Designing a nanobody against an Fe-S metabolism associated protein

Our target was an Fe-S metabolism associated domain-containing protein, or possibly one domain of it, with this sequence: MTYSKELSELIDEFQDIEDKMERLEMVFDLAEEVNLLPIEQWNDNTRVQGCQSEAHVRVEIVDSNVNFYSGADSKLVQGLMGILTMAIHGVDADMVLELTPEFATEMGILNSLSPSRSNGFRNMFDKVMKEIKLQV

The binder was a nanobody, which started from this sequence: QVQLVESGGGLVQPGGSLRLSCAASGFTLGDYGNYWVRQAPGKGPEWLSHMYARSDKTKYTDSVKGRFTISRDNAKNTLYLQMNSLKPDDTAVYYCVALPLSEDSYLYWGQGTQVTVSS

Here is the predicted structure of the unmutated complex.
């Protein structure tokens, strides 16, 4: 399995961080990487189920590449959405479908979050993958 | 009582410089994530710069990289933003933000200071 260049560099950066709190600070920063899904487009179809925060995702496939849009009412969740954006946005859909949540474990993120937040991330990931599968 | 108070805003000509200050009280600023955030009229908040807790590590958004410098004086419990080469697009209210390092994400916000870049 080959990660995109952006994801590989991000994993390396996170692996250099030993402190759990510093990892969370970095996650907060990645909220700025999100391609925003405007609140006017939030509906039952975009909603991520099983997430503590109001969280919404949308996927489009254009010329075989994934376009990923997302938004949430929590900065932490927006940061996690930023990580997923760096993992999949602009990446070939067939490559994205080979991805598992293992990259987040490699980054140490899932160990830095409560079980509720970790499950929320996995639910978001699963919804995105399902939507990509329906469009390929 | 936790408080963040920004100062140093004002009117400046394009190409000019300003230094913003954010004095913290009620907590040790260096134990928290520190940010500068701006909001222009009719726009959402833009997170400009981050200085990491207990660290000299900093990050900047692309629109200000190379022009703005975040710094912290732990002895004065004060965060700074040095803004150089100011452009009209930098006109906004600038906020100091402190991040308690927890998943609950309660952010401490200052009141904001107005920066206006105009001829």

The site on the target was mostly helical. One stretch mixed the acidic Glu22, Glu25, Asp29 and Glu32 with the nonpolar Met21, Leu24, Met26 and Phe28. Ser74, Lys75 and Leu76 formed a second part, and Ser112, Leu113, Ser114 and Arg117 a third.

All structures and mutation effects here were inferred from computer predictions, not measured. Each mutation was made in the binder and judged against the baseline, the best design up to that point. Residues were numbered sequentially along each chain, without an antibody numbering scheme. The starting nanobody was the first baseline, and it could not be placed reliably on the target.

The first design, p.Tyr52Arg in CDR2, was predicted to engage the target less strongly than the baseline did. An aromatic ring gave way to a flexible, positive side chain. That might seem a natural match for an acidic helix, but neither version had a trustworthy pose from which to judge the pairing.

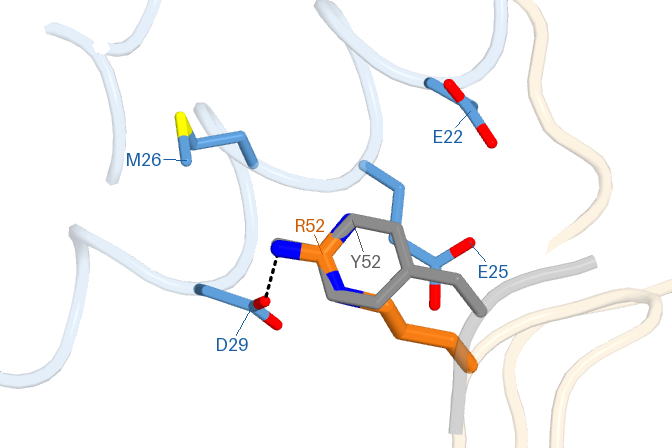
The p.Tyr52Arg mutation, with the old side chain in gray, the new one in orange, and target Glu22, Glu25, Met26 and Asp29 in blue. Only one of the repeated predictions is pictured each time, with dashes for its possible hydrogen bonds; the text goes by what most predictions agree on, which may be fewer bonds.

The p.Tyr35Asn variant, in CDR1, was modelled as a weaker binder than the baseline. Asparagine kept the ability to hydrogen bond but gave up the broad ring. With both placements uncertain, I could not tie the loss to a contact.

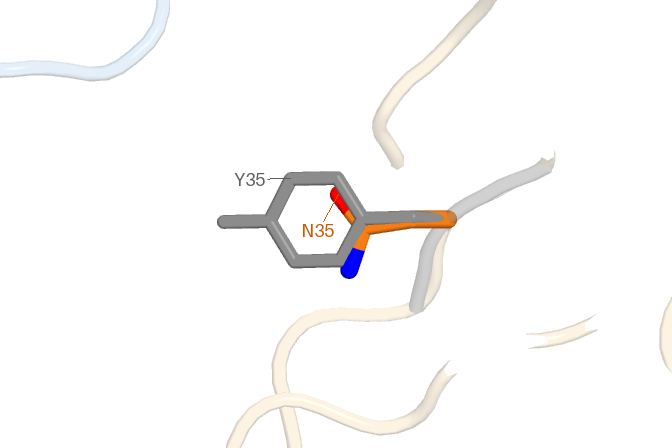
The p.Tyr35Asn mutation, with the old binder laid onto the new pose and no target residue near enough to draw.

My read on p.His50Leu, in CDR2, was a probable loss in predicted affinity. A polar ring became a purely nonpolar branch, and the nanobody still found no definite position.

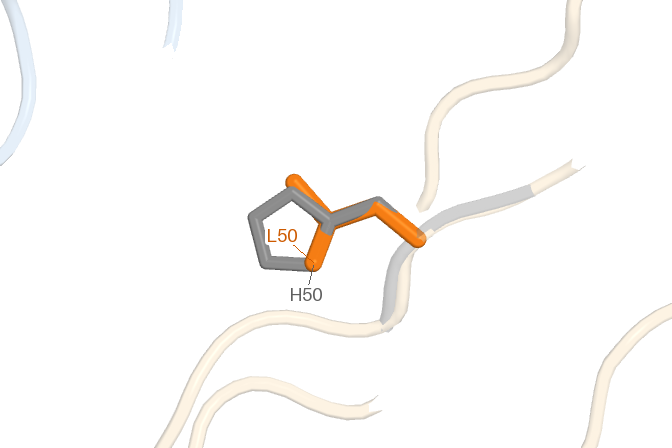
The p.His50Leu mutation, with the old binder overlaid on the new pose and no target residue in drawing range.

With p.Leu107Phe in CDR3, computed binding was less strong than the baseline's. The side chain stayed hydrophobic while becoming larger and flatter, but the docking was too doubtful to explain the result.

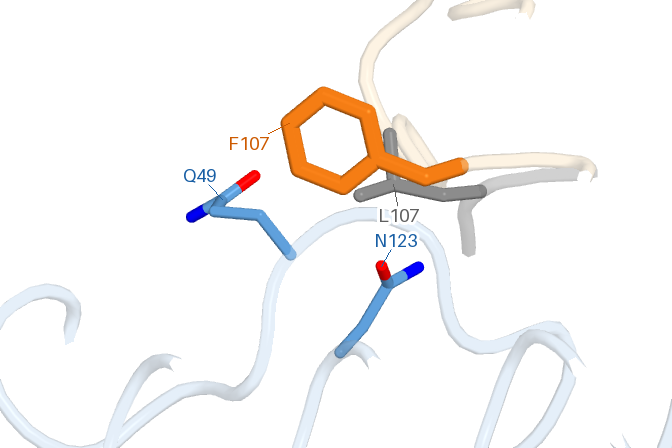
The p.Leu107Phe mutation near target Gln49 and Asn123, with the old binder overlaid on the new pose.

The p.Tyr35Asp variant was a weaker binder than the baseline in the prediction. It put a short acid in place of the CDR1 ring, again without a dependable pose. Taken with asparagine, it hinted that small polar side chains suited this position poorly.

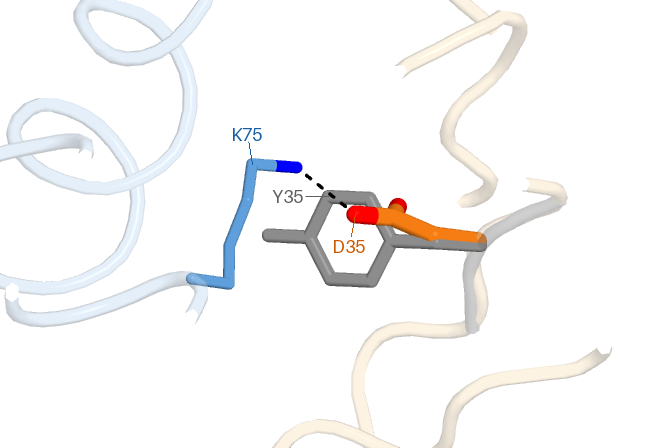
The p.Tyr35Asp mutation near target Lys75, with the old binder superimposed on the new pose.

For p.Tyr52Asn, the prediction pointed to a loss in affinity. There were no reliable contacts to inspect, although both replacements so far at this CDR2 position had removed an aromatic ring.

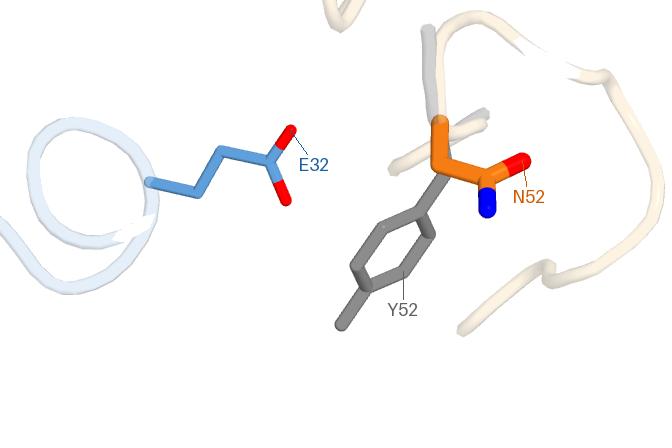
The p.Tyr52Asn mutation near target Glu32, with the old binder laid onto the new pose.

The p.Leu99Arg design, in CDR3, was expected to hold the target less tightly than the baseline did. It exchanged a hydrophobic side chain for a charged one that is costly to bury, though the unsettled pose left that explanation untested.

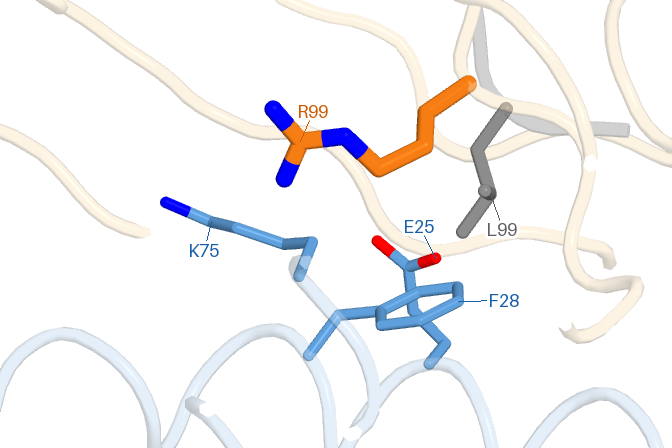
The p.Leu99Arg mutation with target Glu25, Phe28 and Lys75.

The p.Gly33Tyr variant came out as a weaker predicted binder. It added bulk and restricted backbone freedom in CDR1, and without a credible pose I could not say whether either mattered. The starting sequence remained the baseline.

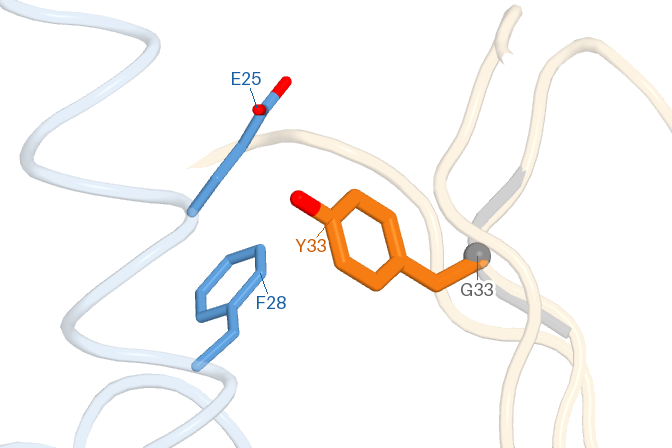
The p.Gly33Tyr mutation near target Glu25 and Phe28, with the old binder overlaid on the new pose.

My read on p.Tyr52Phe was a probable gain in predicted affinity. A well-defined pose now appeared, with the binder's Phe52 lying against target Glu22, Glu25 and Met26. Only a hydroxyl had been removed. Since tyrosine, arginine and asparagine all fared worse, I inferred that this spot preferred a ring with no polar tip, resting on methionine and the carbon stems of the glutamates. Phe52 was carried forward.

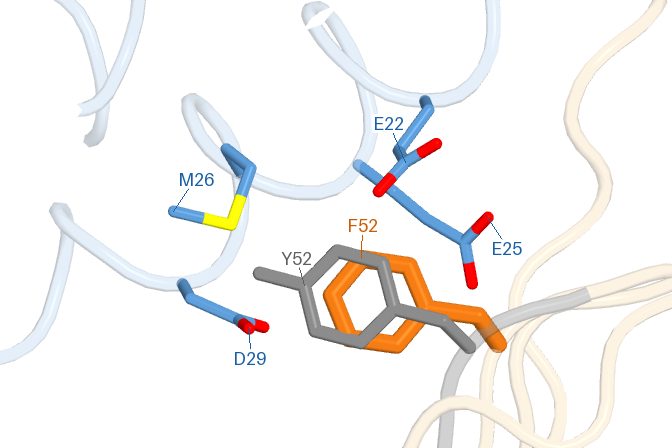
The p.Tyr52Phe mutation with target Glu22, Glu25, Met26 and Asp29.

The p.Leu101Ile design, in CDR3, was predicted to engage the target about as strongly as the new baseline did. Leucine sat against target Met21 and Glu25, and isoleucine reached Leu24 as well. The backbone of binder Glu103 also gained a hydrogen bond to target Arg117. The extra contacts brought no clear benefit, so Leu101 stayed.

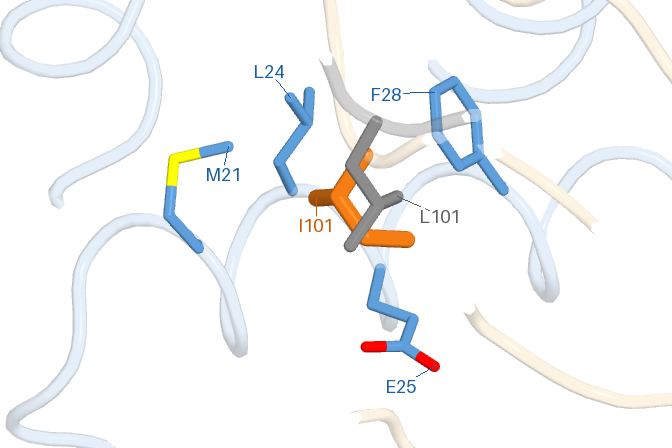
The p.Leu101Ile mutation with target Met21, Leu24, Glu25 and Phe28.

The p.Leu99Ile variant was modelled as a stronger binder than the baseline. Leucine had rested on target Phe28, while isoleucine, which branches nearer the backbone, met both Phe28 and Lys75. Elsewhere, binder Ser105 settled against target Phe28, the backbone of binder Glu103 hydrogen bonded to target Arg117, and binder Tyr35 lost its hydrogen bond to target Asp29. That Arg117 bond had appeared in the previous design without a gain, so better CDR3 packing seemed the likelier cause. Ile99 joined Phe52 in the baseline.

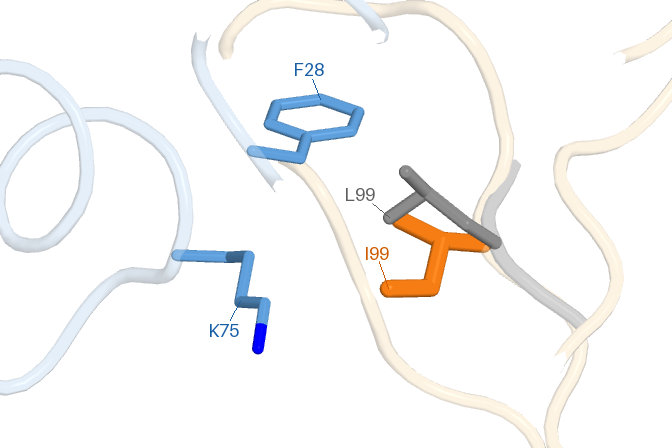
The p.Leu99Ile mutation with target Phe28 and Lys75.

For p.Lys59Asn, in CDR2, the prediction pointed to a large loss in affinity. Lysine had formed a salt bridge with target Asp29, where the shorter, neutral asparagine made only a hydrogen bond. Binder Ser105 also came away from target Phe28. This suggested that Asp29 needed a positive partner with enough reach, and Lys59 was kept.

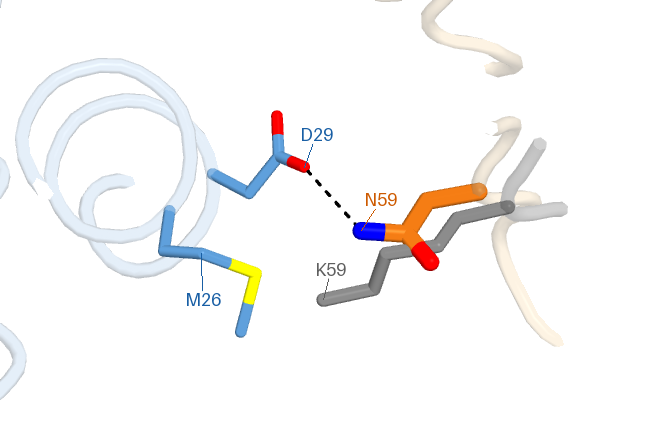
The p.Lys59Asn mutation with target Met26 and Asp29.

With p.Ser102Thr in CDR3, the nanobody was computed to bind more strongly than the baseline did. Both serine and threonine only grazed target Leu24 and Phe28, so the contacts did not explain the gain. Threonine's extra methyl may have steadied the loop. Thr102 became part of the baseline.

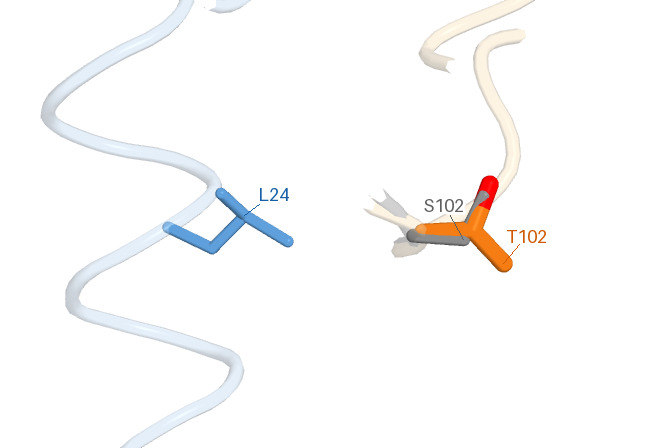
The p.Ser102Thr mutation with target Leu24.

The p.Ile99Val variant was a far weaker binder than the baseline in the prediction. Isoleucine had spanned target Phe28 and Lys75, and with one carbon fewer the nanobody no longer had a reliable pose. Considering leucine and arginine too, I inferred that this position needed a nonpolar side chain with both isoleucine's length and its branching.

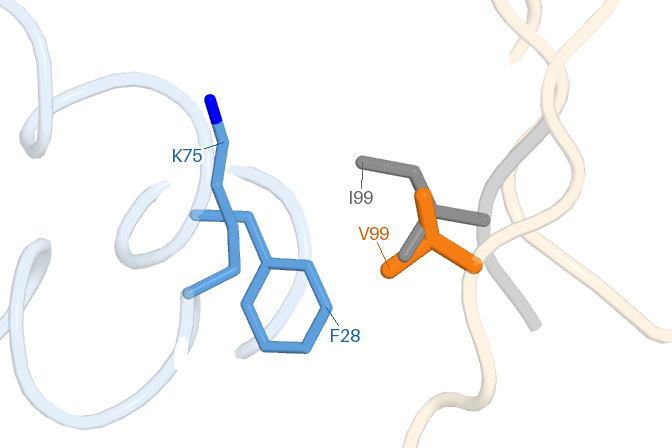
The p.Ile99Val mutation with target Phe28 and Lys75.

My read on p.Asp104Glu, in CDR3, was probably no real difference in predicted affinity. Either acid merely brushed target Arg117, and the added length produced no salt bridge. The baseline kept Asp104.

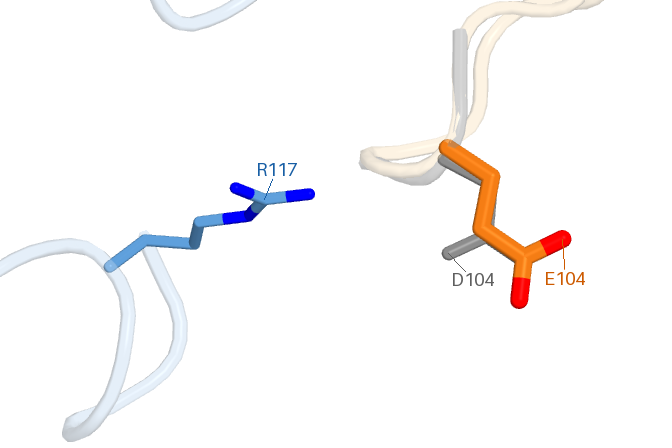
The p.Asp104Glu mutation with target Arg117.

The p.Tyr35His design was expected to hold the target about as tightly as the baseline did. Tyrosine had skimmed target Glu25, Phe28 and Asp29, while histidine skimmed only Asp29. Binder Arg54 gained a salt bridge to target Asp19 and packing against Met21 and Glu22, but binder Trp47 and Ile99 lost their packing against target Lys75. These shifts may have cancelled out, and Tyr35 stayed.

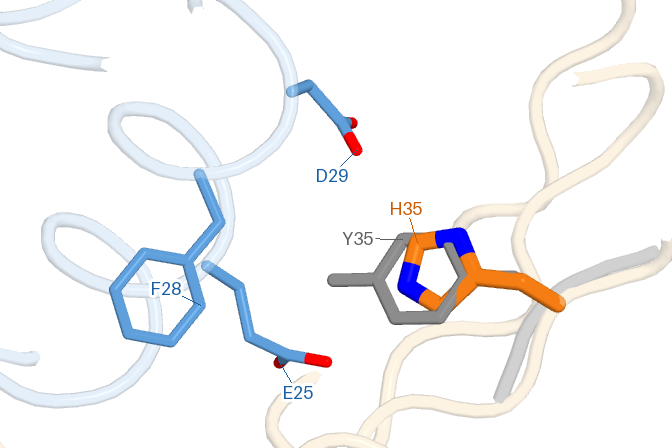
The p.Tyr35His mutation with target Glu25, Phe28 and Asp29.

The p.Glu103Asp variant, in CDR3, was modelled as a much weaker binder than the baseline. Glutamate had lain against target Leu76, Ser114 and Arg117, hydrogen bonding to the side chain and backbone of Ser114 and, through its own backbone, to Arg117. Aspartate kept those hydrogen bonds and the Arg117 packing, but lost a salt bridge to Arg117 and the packing against Leu76 and Ser114.

Binder Ser105 also lost its contact with target Phe28 and its hydrogen bond to the Leu76 backbone. A restored bond from binder Tyr35 to target Asp29 did not compensate. The charge was unchanged, so reach was the likely issue, and Glu103 remained.

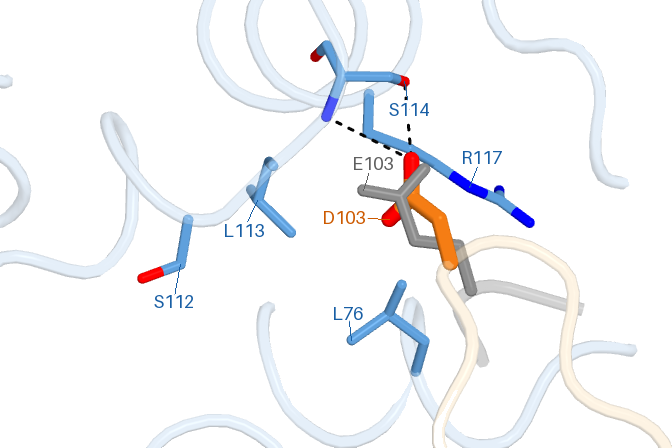
The p.Glu103Asp mutation with target Leu76, Ser112, Leu113, Ser114 and Arg117.

For p.Pro100Glu, in CDR3, the prediction pointed to a gain in affinity. Proline and glutamate each made only glancing contact with target Phe28, which left the gain unexplained. Removing proline's constraint on the backbone might have let the neighbouring residues settle better. Glu100 was carried forward.

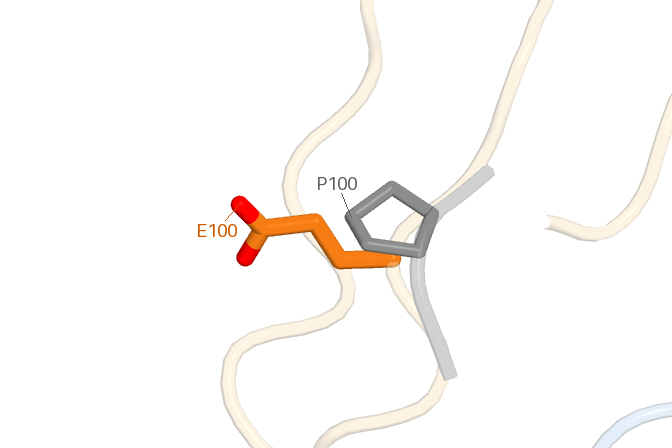
The p.Pro100Glu mutation, with no target residue close enough to draw.

That design was the best overall, combining p.Tyr52Phe, p.Leu99Ile, p.Pro100Glu and p.Ser102Thr. It had a confidently modelled interface and was predicted to bind far better than the start. Its sequence was: QVQLVESGGGLVQPGGSLRLSCAASGFTLGDYGNYWVRQAPGKGPEWLSHMFARSDKTKYTDSVKGRFTISRDNAKNTLYLQMNSLKPDDTAVYYCVAIELTEDSYLYWGQGTQVTVSS

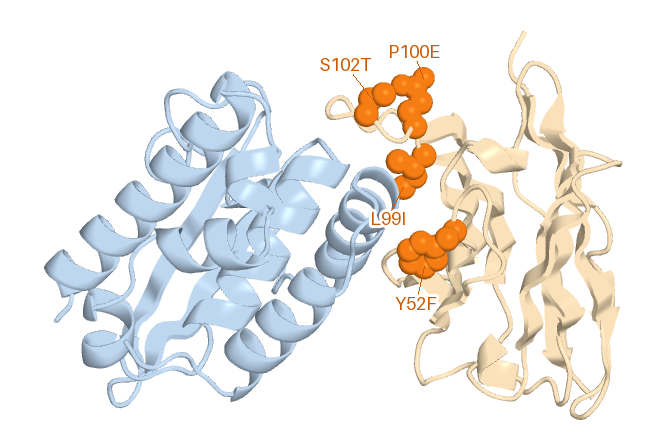
The whole final complex, with the target in pale blue, the binder in pale orange, and the side chains that differ from the start as orange spheres.

So what did this target want from a binder? Along its acidic helix, the predictions favored a nonpolar ring at binder position 52 and a long, positive side chain at 59, facing target Asp29. Around these, binder Lys57 paired with target Glu22, binder His50 hydrogen bonded to target Glu25 and Asp29, and the backbone of binder Ala53 bonded to target Glu25. The framework's Trp47 lay against target Glu32 and Lys75. Positions 47, 53 and 57 were never varied, so their preferences remained open.

In CDR3, the predictions favored isoleucine at 99 against target Phe28 and Lys75, and accepted leucine or isoleucine at 101 against target Met21 and Glu25. They favored glutamate at 103, long enough to reach target Leu76, Ser114 and Arg117, although its salt bridge was absent from the final model. Binder Ser105 added hydrogen bonds to the backbone of target Lys75 and Leu76, while binder Glu100 and Thr102 helped with hardly any direct contact.

The changes to avoid, on these predictions, were polar or charged side chains at 52, neutralizing and shortening 59, and trimming even one carbon from 99 or 103. With less structural support, the predictions also argued against small polar residues at 35, leucine at 50, arginine at 99, and added aromatic bulk at 33 or 107.